The target is a DUF4440 domain-containing protein from Chloroflexota.

Target sequence: MNHSLEEIVHAEKQFQQAMVNNDVQALARLIHDDLVFIDVEGNVQGKRDDIESHASGAVVQTAVEFVEEPVMQLYGESAIVAVKAHVKVRLQGKPLEAFCRYLRVWLFQDERWQIISGTVRIIS

Starting nanobody, numbered sequentially along the chain: EVQLVESGGGVVQPGRSLRLSCAASGFTLSDYNMHWVRQAPGKGLEWIGNILYDGGTQYNPSLKSLVTISRDDSTNTLYLQMNSLRAEDTAIYYCARSARGGGGRGGLPYFDYWGKGTLVTVSS

Predicted starting complex, target first:
């Protein structure tokens, strides 16, 4: 199957919207069951941890805005995305914001693109 | 009862150094990842850096050369050393405890306890 970068651009937009809208069902379709994510503190997170964070009302009002053109590379059934984003969340009434750089690995499986791995660093 | 109390703020001239303290009670600092954040007038919270339970540190790259975070386990006290202070460093400075196991949105930490903050004013 030949894939295009436009497919990854679309998947990334769907993911961004699902995050901002706290759309747990969309996130469940976009995140691979075998997710391995490393957060800013070095914790290894899985899909259950991520979905429960959204569902439990560990309340995060978020805006996620890409602030530069992402780096995107296709390798067969996989894609690598590196992107800088301005992230805004709200924690217990206090807004927190940061500029972050994300690395995400997408896998095409079960007729759709799914995030299978990633990590993040705070830039500022 | 978990408490975090920041101190050491005040008025300081540009170019000077200042060390802030965060006295912790109700828990052992070295069992948690601890963070410093600040809020300048009219702005959202800005992440300064952390010290992880194992002693590793991470810093906001825009502040990396200007700040150092340390911890004294014998007094259960967290420190923020700030050098070469500028007018834009005027802010309320908070220490915050990261919840164990992650749980923040977008890979950012979730802070389950915050101090009340200490004001630093950099003025000539």

All structures and binding effects described here are computed predictions, not measurements.

## Round 1: Arg105 and Pro109

The binder's CDR3 loop receives two replacements, arginine 105 to methionine and proline 109 to phenylalanine. Arg105 hydrogen-bonds to the target's Asn22 and His54 and lies against Val60 and Thr62, while Pro109 rests on target Val40.

The modelled interface improves, and both replacements are kept. The binder shifts, seating Met105 among the target's Phe15, Ile31, Leu35, Phe37 and Ile115, with a backbone hydrogen bond to Asp50. Phe109 reaches target Val40, Leu91 and Ile122. Burying nonpolar surface probably explains the gain, though neither replacement is tested alone.

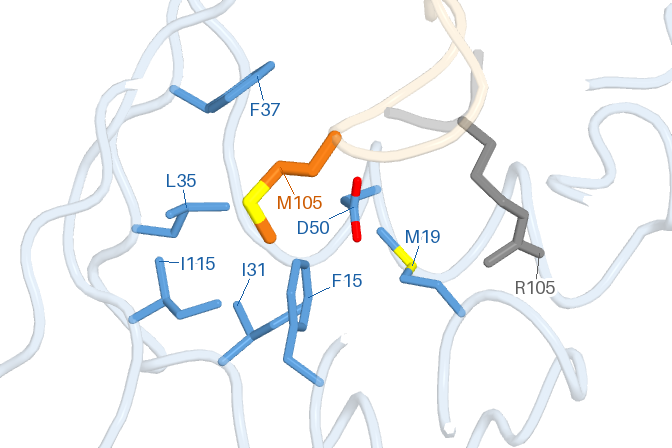
Arginine 105 to methionine near target Phe15, Ile31 and Phe37, with the old binder overlaid on the new pose (old side chain gray, new orange, target blue). Only one of the repeated predictions is pictured each time, with dashes for its possible hydrogen bonds; a bond that most other predictions lack is treated as absent in the text.

## Round 2: Gly103, Gly106 and Gly107

Next come glycine 103 to proline, glycine 106 to glutamine and glycine 107 to tyrosine. The Gly106 backbone hydrogen-bonds to target Gln61, while the other two only graze the target around Val59.

Predicted affinity holds steady, and the round 1 design stays. Pro103 meets target Asp39 and Glu41, Gln106 meets target Met19, and Tyr107 covers target His54 and Val60. Binder Met105 loses its hold on target Asp50, which may offset these additions.

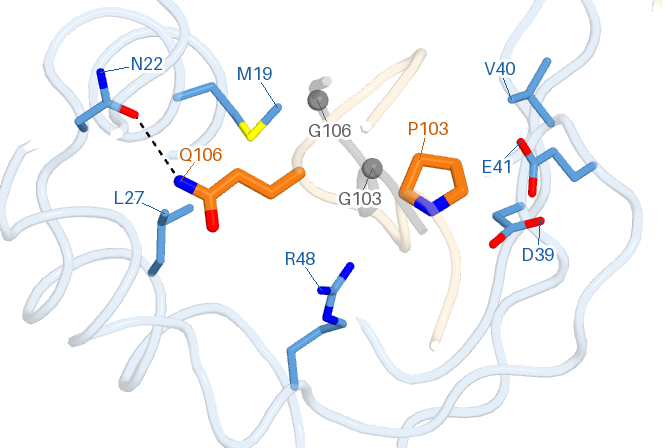
Glycine 106 to glutamine and glycine 103 to proline, with target Met19, Asp39 and Glu41.

## Round 3: Gly101, Gly104 and Gly107

This round combines glycine 101 to lysine, glycine 104 to alanine and glycine 107 to leucine. Gly101 bonds through its backbone to target Gln45, and the others make only glancing contact.

The combination is predicted to be harmless but brings no gain and is dropped. Lys101 forms a salt bridge with target Glu52, Ala104 touches target Asp50, and Leu107 spreads over target Ser53, His54 and Val59 to Gln61. These plausible contacts leave the flat result unexplained.

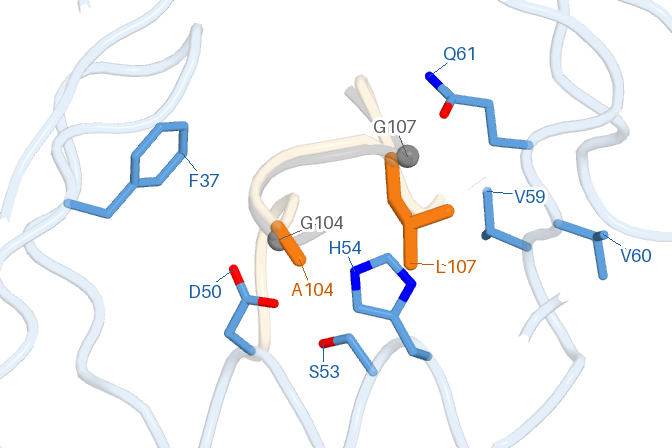
Glycine 107 to leucine and glycine 104 to alanine, with target Asp50, His54 and Val59.

## Round 4: Gly101 and Gly104

Glycine 101 to lysine and glycine 104 to alanine now appear as a pair. Gly101 bonds to target Gln45, and Gly104 sits loosely near target Phe37 and Asp50.

The modelled interface is about as good as before, so neither is kept. Lys101 again pairs with target Glu52, and Ala104 contacts target Asp50 and Val59. Surface salt bridges often yield little because water competes for both charges, as may happen here.

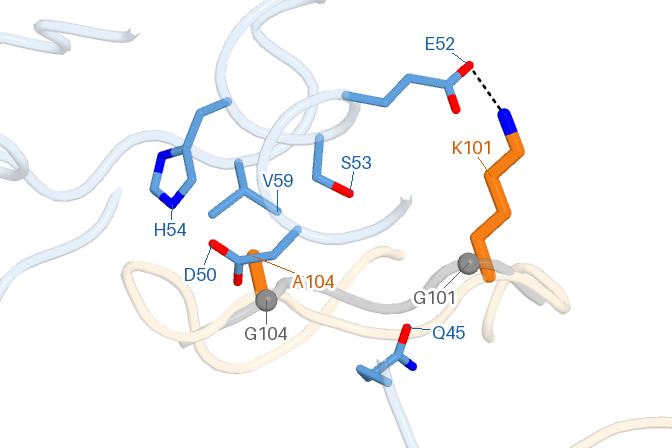
Glycine 104 to alanine and glycine 101 to lysine, with target Asp50, Glu52 and Val59.

## Round 5: Gly101 and Gly107

Glycine 101 to lysine is paired with glycine 107 to leucine. Gly101 has its bond to target Gln45, while Gly107 skims target Val59, Val89 and Leu91.

Predicted affinity is essentially unchanged, and the pair is set aside. Leu107 lies on target Ser53, His54, Val59 and Val60. Lys101 reaches target Glu52 but gives up the Gln45 bond, so gains and losses may cancel.

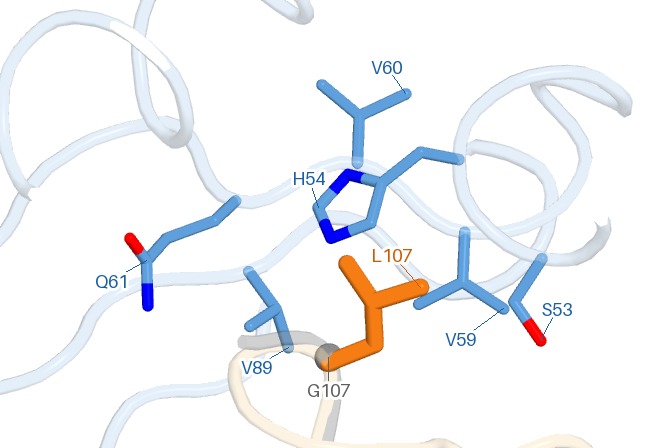
Glycine 107 to leucine, with target Ser53, His54, Val59 and Val60.

## Round 6: Gly101 and Phe111

The replacements are glycine 101 to leucine and phenylalanine 111 to leucine. The old residues make backbone bonds to target Gln45 and Gln92 respectively, and Phe111 also leans on target Leu91.

The pair is predicted to be neutral and is not retained. Leu101 exchanges its bond for contact with target Asp49 and Glu52, while Leu111 keeps its bond but leaves target Leu91. The aromatic ring appears dispensable in this setting.

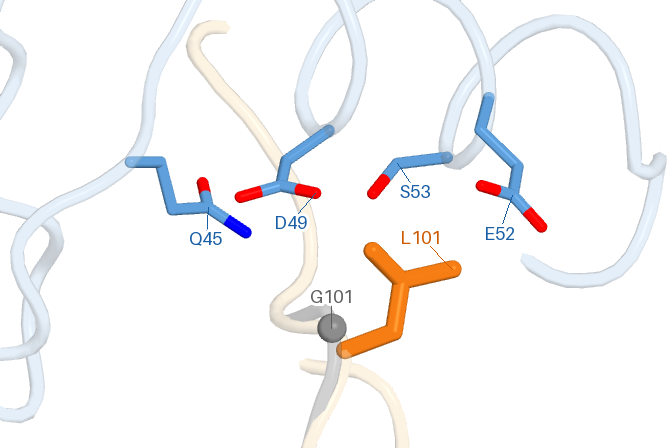
Glycine 101 to leucine, with target Gln45, Asp49 and Glu52.

## Round 7: Gly101, Gly102 and Gly106

Here the binder takes glycine 101 to phenylalanine, glycine 102 to serine and glycine 106 to glutamine. Gly101 and Gly106 bond to target Gln45 and Gln61, and Gly102 hovers near target Asp39.

Predicted affinity falls, and all three are discarded. Ser102 hydrogen-bonds to target Asp39, and Gln106 to target Asp50 and His54, but Phe101 finds no stable partner. The new bonds may not repay the loss of the old ones and of glycine's flexibility.

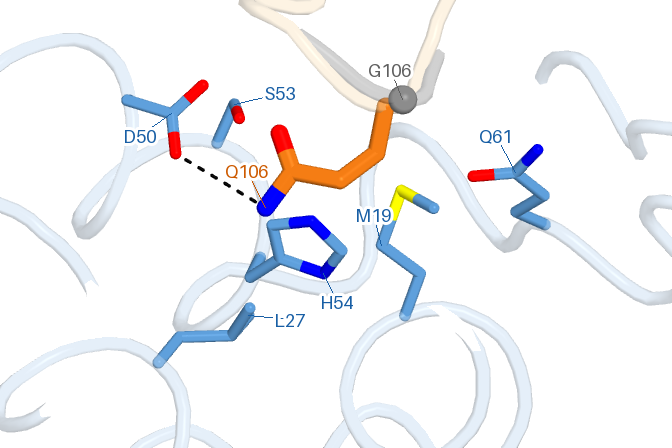
Glycine 106 to glutamine, with target Met19, Asp50 and His54.

## Round 8: Ser98 and Gly106

Serine 98 to histidine accompanies glycine 106 to isoleucine. Ser98 hydrogen-bonds to target Glu41, and Gly106 to target Gln61.

The modelled interface deteriorates sharply, and the pair is dropped. His98 touches target Glu41 without bonding to it. Ile106 lies among the target's Met19, His54, Val59 and Gln61, and its backbone bond moves to Tyr102. Losing a small hydroxyl suited to the carboxylate may be costly, as may stiffening the loop with a branched residue.

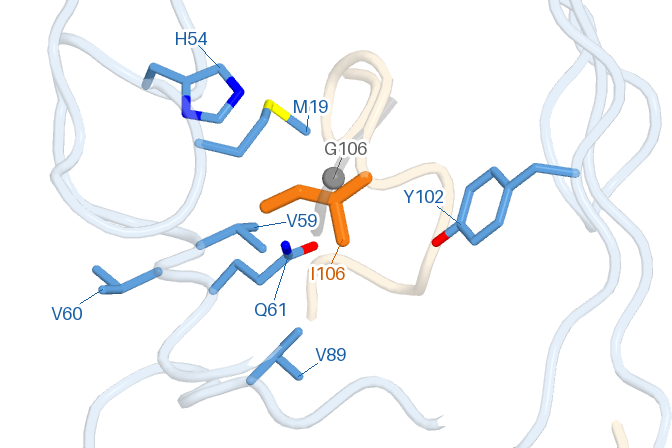
Glycine 106 to isoleucine, with target Met19, His54, Gln61 and Tyr102.

## Round 9: Gly104, Met105 and Leu108

This round makes glycine 104 to alanine, methionine 105 to leucine and leucine 108 to isoleucine. Gly104 has little contact, Met105 fills the pocket around target Phe15, and Leu108 touches target Cys100.

Predicted affinity falls steeply, so none is kept. Leu105 retains methionine's partners, Ala104 adds little, and Ile108 gains target Val40, Val87 and Ile122. Elsewhere, some contacts with target Gln45 and Leu91 disappear. The contacts hardly explain so large a loss, but altered branching may distort the loop's fit.

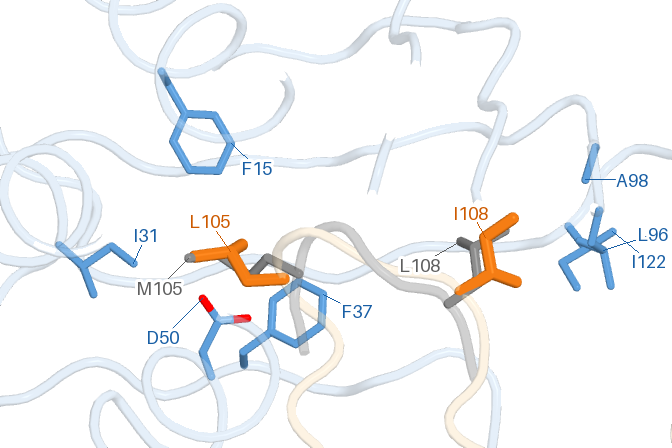
Methionine 105 to leucine and leucine 108 to isoleucine, with target Phe15, Phe37 and Ile122.

## Round 10: Met105 and Leu108

Methionine 105 to valine is tried with leucine 108 to tyrosine. The old side chains occupy the target's Phe15 pocket and touch its Cys100, respectively.

The pair is predicted to be very harmful and is rejected. No reliable binding arrangement emerges, so new contacts cannot be assigned. Valine may be too short for the pocket, or tyrosine too bulky and polar for its site.

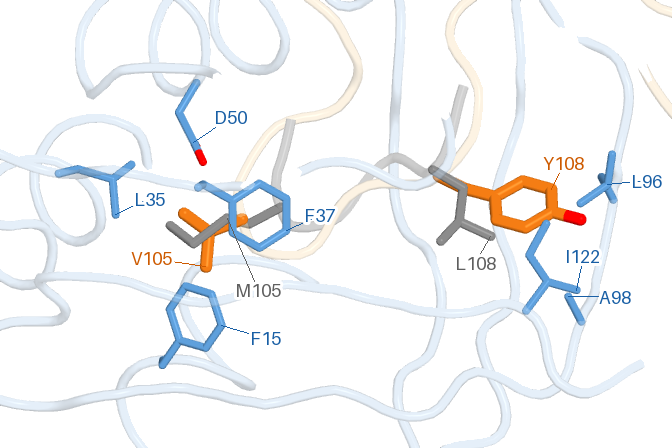
Methionine 105 to valine and leucine 108 to tyrosine, with target Phe15, Phe37 and Leu96.

## Round 11: Leu108 and Tyr110

Leucine 108 to phenylalanine comes with tyrosine 110 to asparagine. Leu108 contacts target Cys100, and Tyr110 rests on target Ala58 and Val59.

The modelled interface deteriorates, and the round 1 design stands. Phe108 adds target Val89, Leu96, Ala98 and Ile122, while Asn110 keeps only target Val59. Binder Phe109 and Trp114 lose contacts with target Leu91 and Gln92. The larger ring may fit poorly despite touching more, although its effect is not isolated.

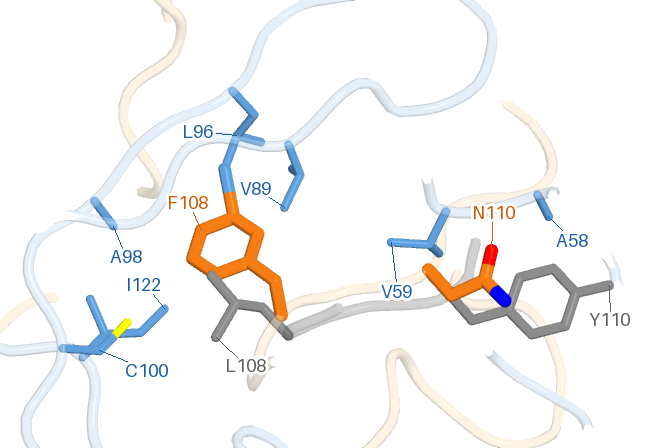
Leucine 108 to phenylalanine and tyrosine 110 to asparagine, with target Val59, Val89 and Cys100.

## Round 12: Ser98, Gly103 and Phe111

The replacements are serine 98 to proline, glycine 103 to serine and phenylalanine 111 to leucine. Ser98 bonds to target Glu41, Gly103 is largely free, and Phe111 engages target Leu91 and Gln92.

Predicted affinity falls greatly, and the set is discarded. The binder cannot be placed with confidence. Since Leu111 is tolerated in round 6, suspicion rests on the other two, especially proline, which removes a hydroxyl and constrains the backbone.

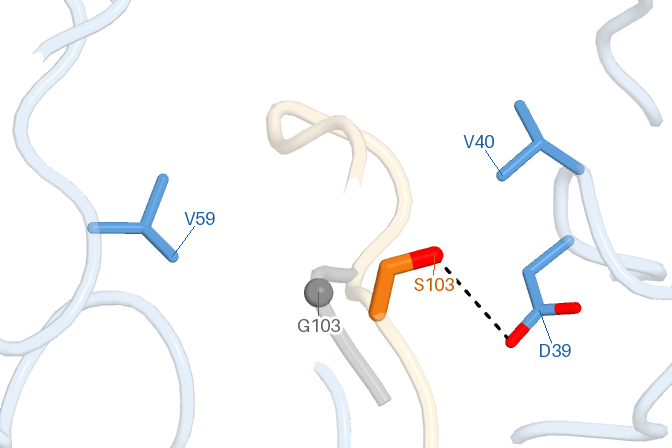
Glycine 103 to serine, with target Asp39, Val40 and Val59.

## Round 13: Gly103, Gly107 and Tyr110

Glycine 103 to alanine joins glycine 107 to leucine and tyrosine 110 to asparagine. Both glycines merely brush the target, while Tyr110 lies on target Ala58 and Val59.

The combination is predicted to be helpful and becomes the best design so far. Leu107 covers target Ser53, His54 and Val59 to Gln61, and Asn110 touches target Val59. The backbones of binder Ala103, Gly104 and Met105 gain bonds to target Gln45, Ser53 and His54. Leu107 and Asn110 bring no gain in earlier combinations, so the benefit may come from Ala103 or from the three settling the loop together.

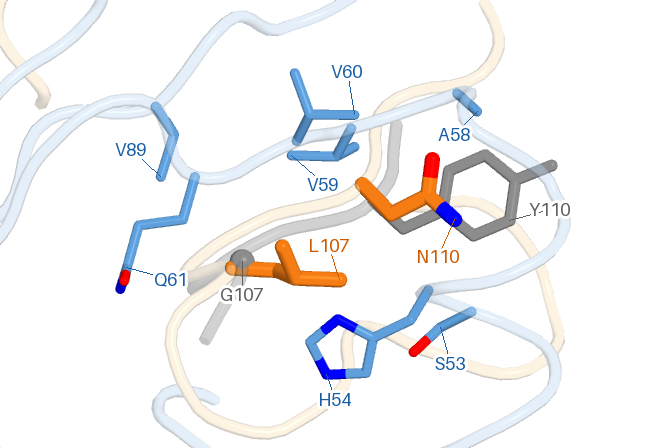
Glycine 107 to leucine and tyrosine 110 to asparagine, with target His54, Ala58 and Val59.

## Round 14: His35 and Gly101

Histidine 35 to asparagine, in CDR1, is combined with glycine 101 to lysine. His35 presses against target Glu41 and hydrogen-bonds to it, while Gly101 now only grazes target Gln45 and Asp49.

Predicted affinity rises, and both are carried forward. Lys101 makes a salt bridge to target Glu52 and a backbone bond to Gln45, and the bond from binder Ala103 moves to target Asp39. Asn35 scarcely reaches target Glu41. Because earlier sets containing Lys101 are neutral, the gain may reflect the altered loop or reduced crowding around target Glu41.

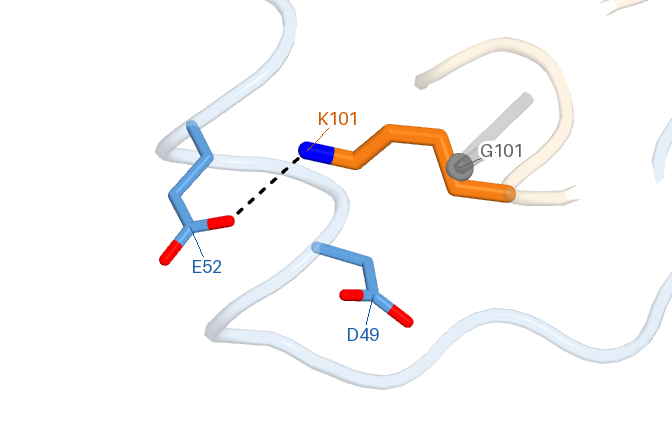
Glycine 101 to lysine, with target Asp49 and Glu52.

## Round 15: Asn33, Leu107 and Leu108

This round tests asparagine 33 to histidine, leucine 107 to phenylalanine and leucine 108 to valine. Asn33 bonds to target Glu41, Leu107 covers the patch around target Val59, and Leu108 now lies on target Val87 and Val89.

The modelled interface deteriorates severely, and none is retained. His33 bonds to target Asn43 instead, Phe107 trades target Ser53 for Gln61, and Val108 shifts to target Val40, Cys100 and Ile122. Backbone bonds to target Asp39 and His54 also vanish, suggesting a less well seated loop.

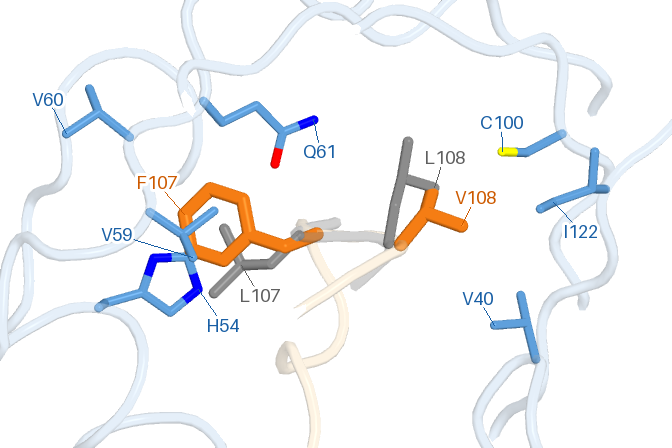
Leucine 107 to phenylalanine and leucine 108 to valine, with target Val40, His54 and Ile122.

## Round 16: Gly106 and Leu107

Glycine 106 to leucine is paired with leucine 107 to arginine. Gly106 bonds to target Gln61, and Leu107 contacts target Ser53, His54, Val59 and Val60.

The pair is predicted to be harmful and is dropped. Leu106 reaches target Phe15, Met19, Leu27, Asp50 and His54, while Arg107 bonds to target Ser53 but leaves His54 and Val60. Binder Met105 loses contacts with target Asp50 and His54, perhaps because its enlarged neighbour competes for space.

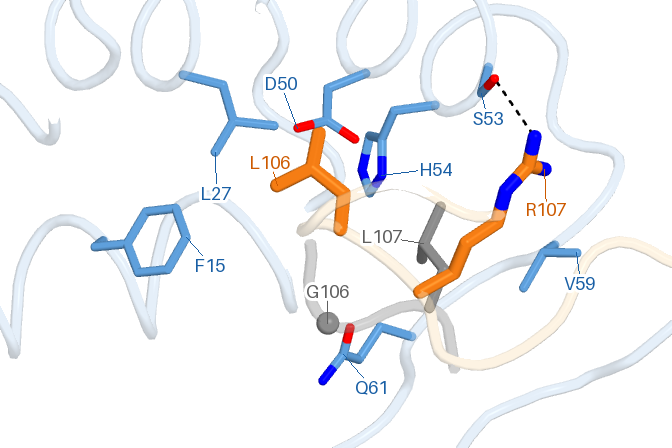
Glycine 106 to leucine and leucine 107 to arginine, with target Phe15, Ser53 and His54.

## Round 17: Gln58, Lys101 and Gly106

The binder receives glutamine 58 to lysine in CDR2, lysine 101 to histidine and glycine 106 to serine. Gln58 bonds to the backbone of target Val40, Lys101 pairs with target Glu52, and Gly106 bonds to target Gln61.

Predicted affinity falls sharply, and the set is rejected. Ser106 gains bonds to target Asp50 and His54, apparently at the expense of binder Met105. Lys58 hardly reaches target Val40, and His101 lacks the salt bridge. Any of these losses could contribute.

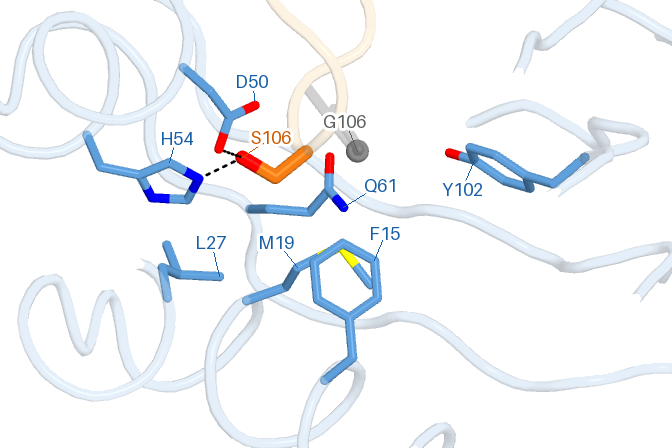
Glycine 106 to serine, with target Asp50, His54 and Gln61.

## Round 18: Ser98 and Leu107

Serine 98 to glycine accompanies leucine 107 to isoleucine. Ser98 bonds to target Glu41, and Leu107 spans target Ser53, His54, Val59 and Val60.

The modelled interface deteriorates, so neither is kept. Ile107 loses target His54, and Gly98 makes no bond to target Glu41, although binder Asn35 now does. That substitute probably fails to compensate for the missing hydroxyl and reduced packing.

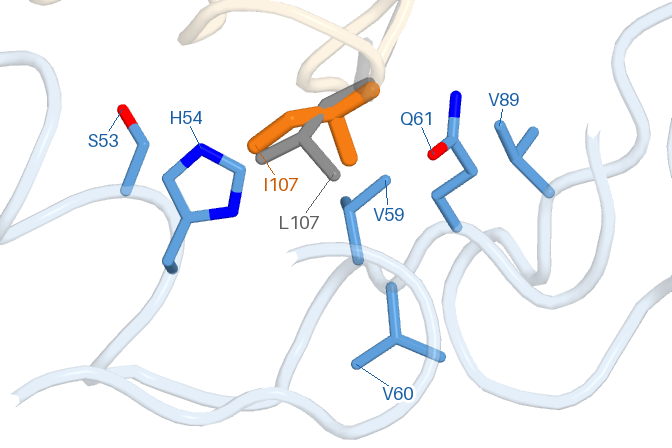
Leucine 107 to isoleucine, with target Ser53, His54, Val59 and Val60.

## The resulting design

The round 14 design is the best overall, with a confidently modelled interface and predicted affinity far above the start. Its new residues are Asn35, Lys101, Ala103, Met105, Leu107, Phe109 and Asn110.

Final sequence: EVQLVESGGGVVQPGRSLRLSCAASGFTLSDYNMNWVRQAPGKGLEWIGNILYDGGTQYNPSLKSLVTISRDDSTNTLYLQMNSLRAEDTAIYYCARSARKGAGMGLLFNFDYWGKGTLVTVSS

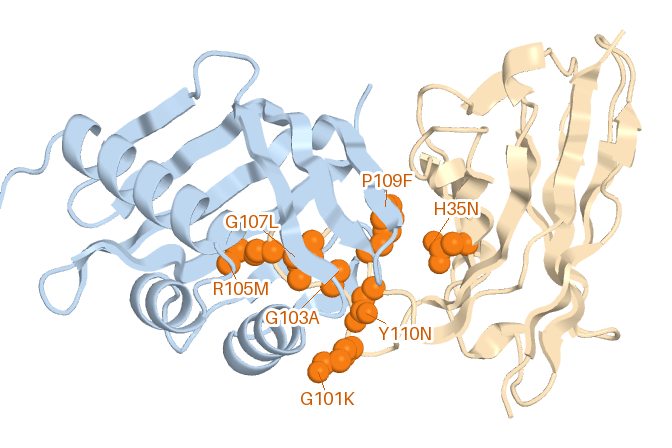
The final complex, with the target pale blue, the binder pale orange and side chains that differ from the start as orange spheres.

The predictions favor a CDR3 with well-fitted nonpolar side chains. These are Met105 in the pocket of target Phe15, Ile31, Leu35, Phe37 and Ile115, Leu107 across target His54, Val59 and Val60, Leu108 on target Val87 and Val89, and Phe109 against target Val40, Leu96 and Ile122. The binder's framework residues Leu45, Trp47, Pro61 and Trp114 extend this surface.

They also favor compact polar partners for target Glu41 at binder Asn33 and Ser98, and binder Gln58 to bond with the backbone of target Val40. Lys101 suits target Glu52, though its salt bridge is not shown to help alone. Small residues at binder positions 103 and 106 appear to suit backbone hydrogen bonding.

Because replacements come in groups, individual blame remains uncertain. Still, the predictions argue against reshaping binder Met105 or Leu108, even conservatively, against removing the Ser98 hydroxyl, and against enlarging Gly106, where added contacts never accompany a rise in predicted affinity.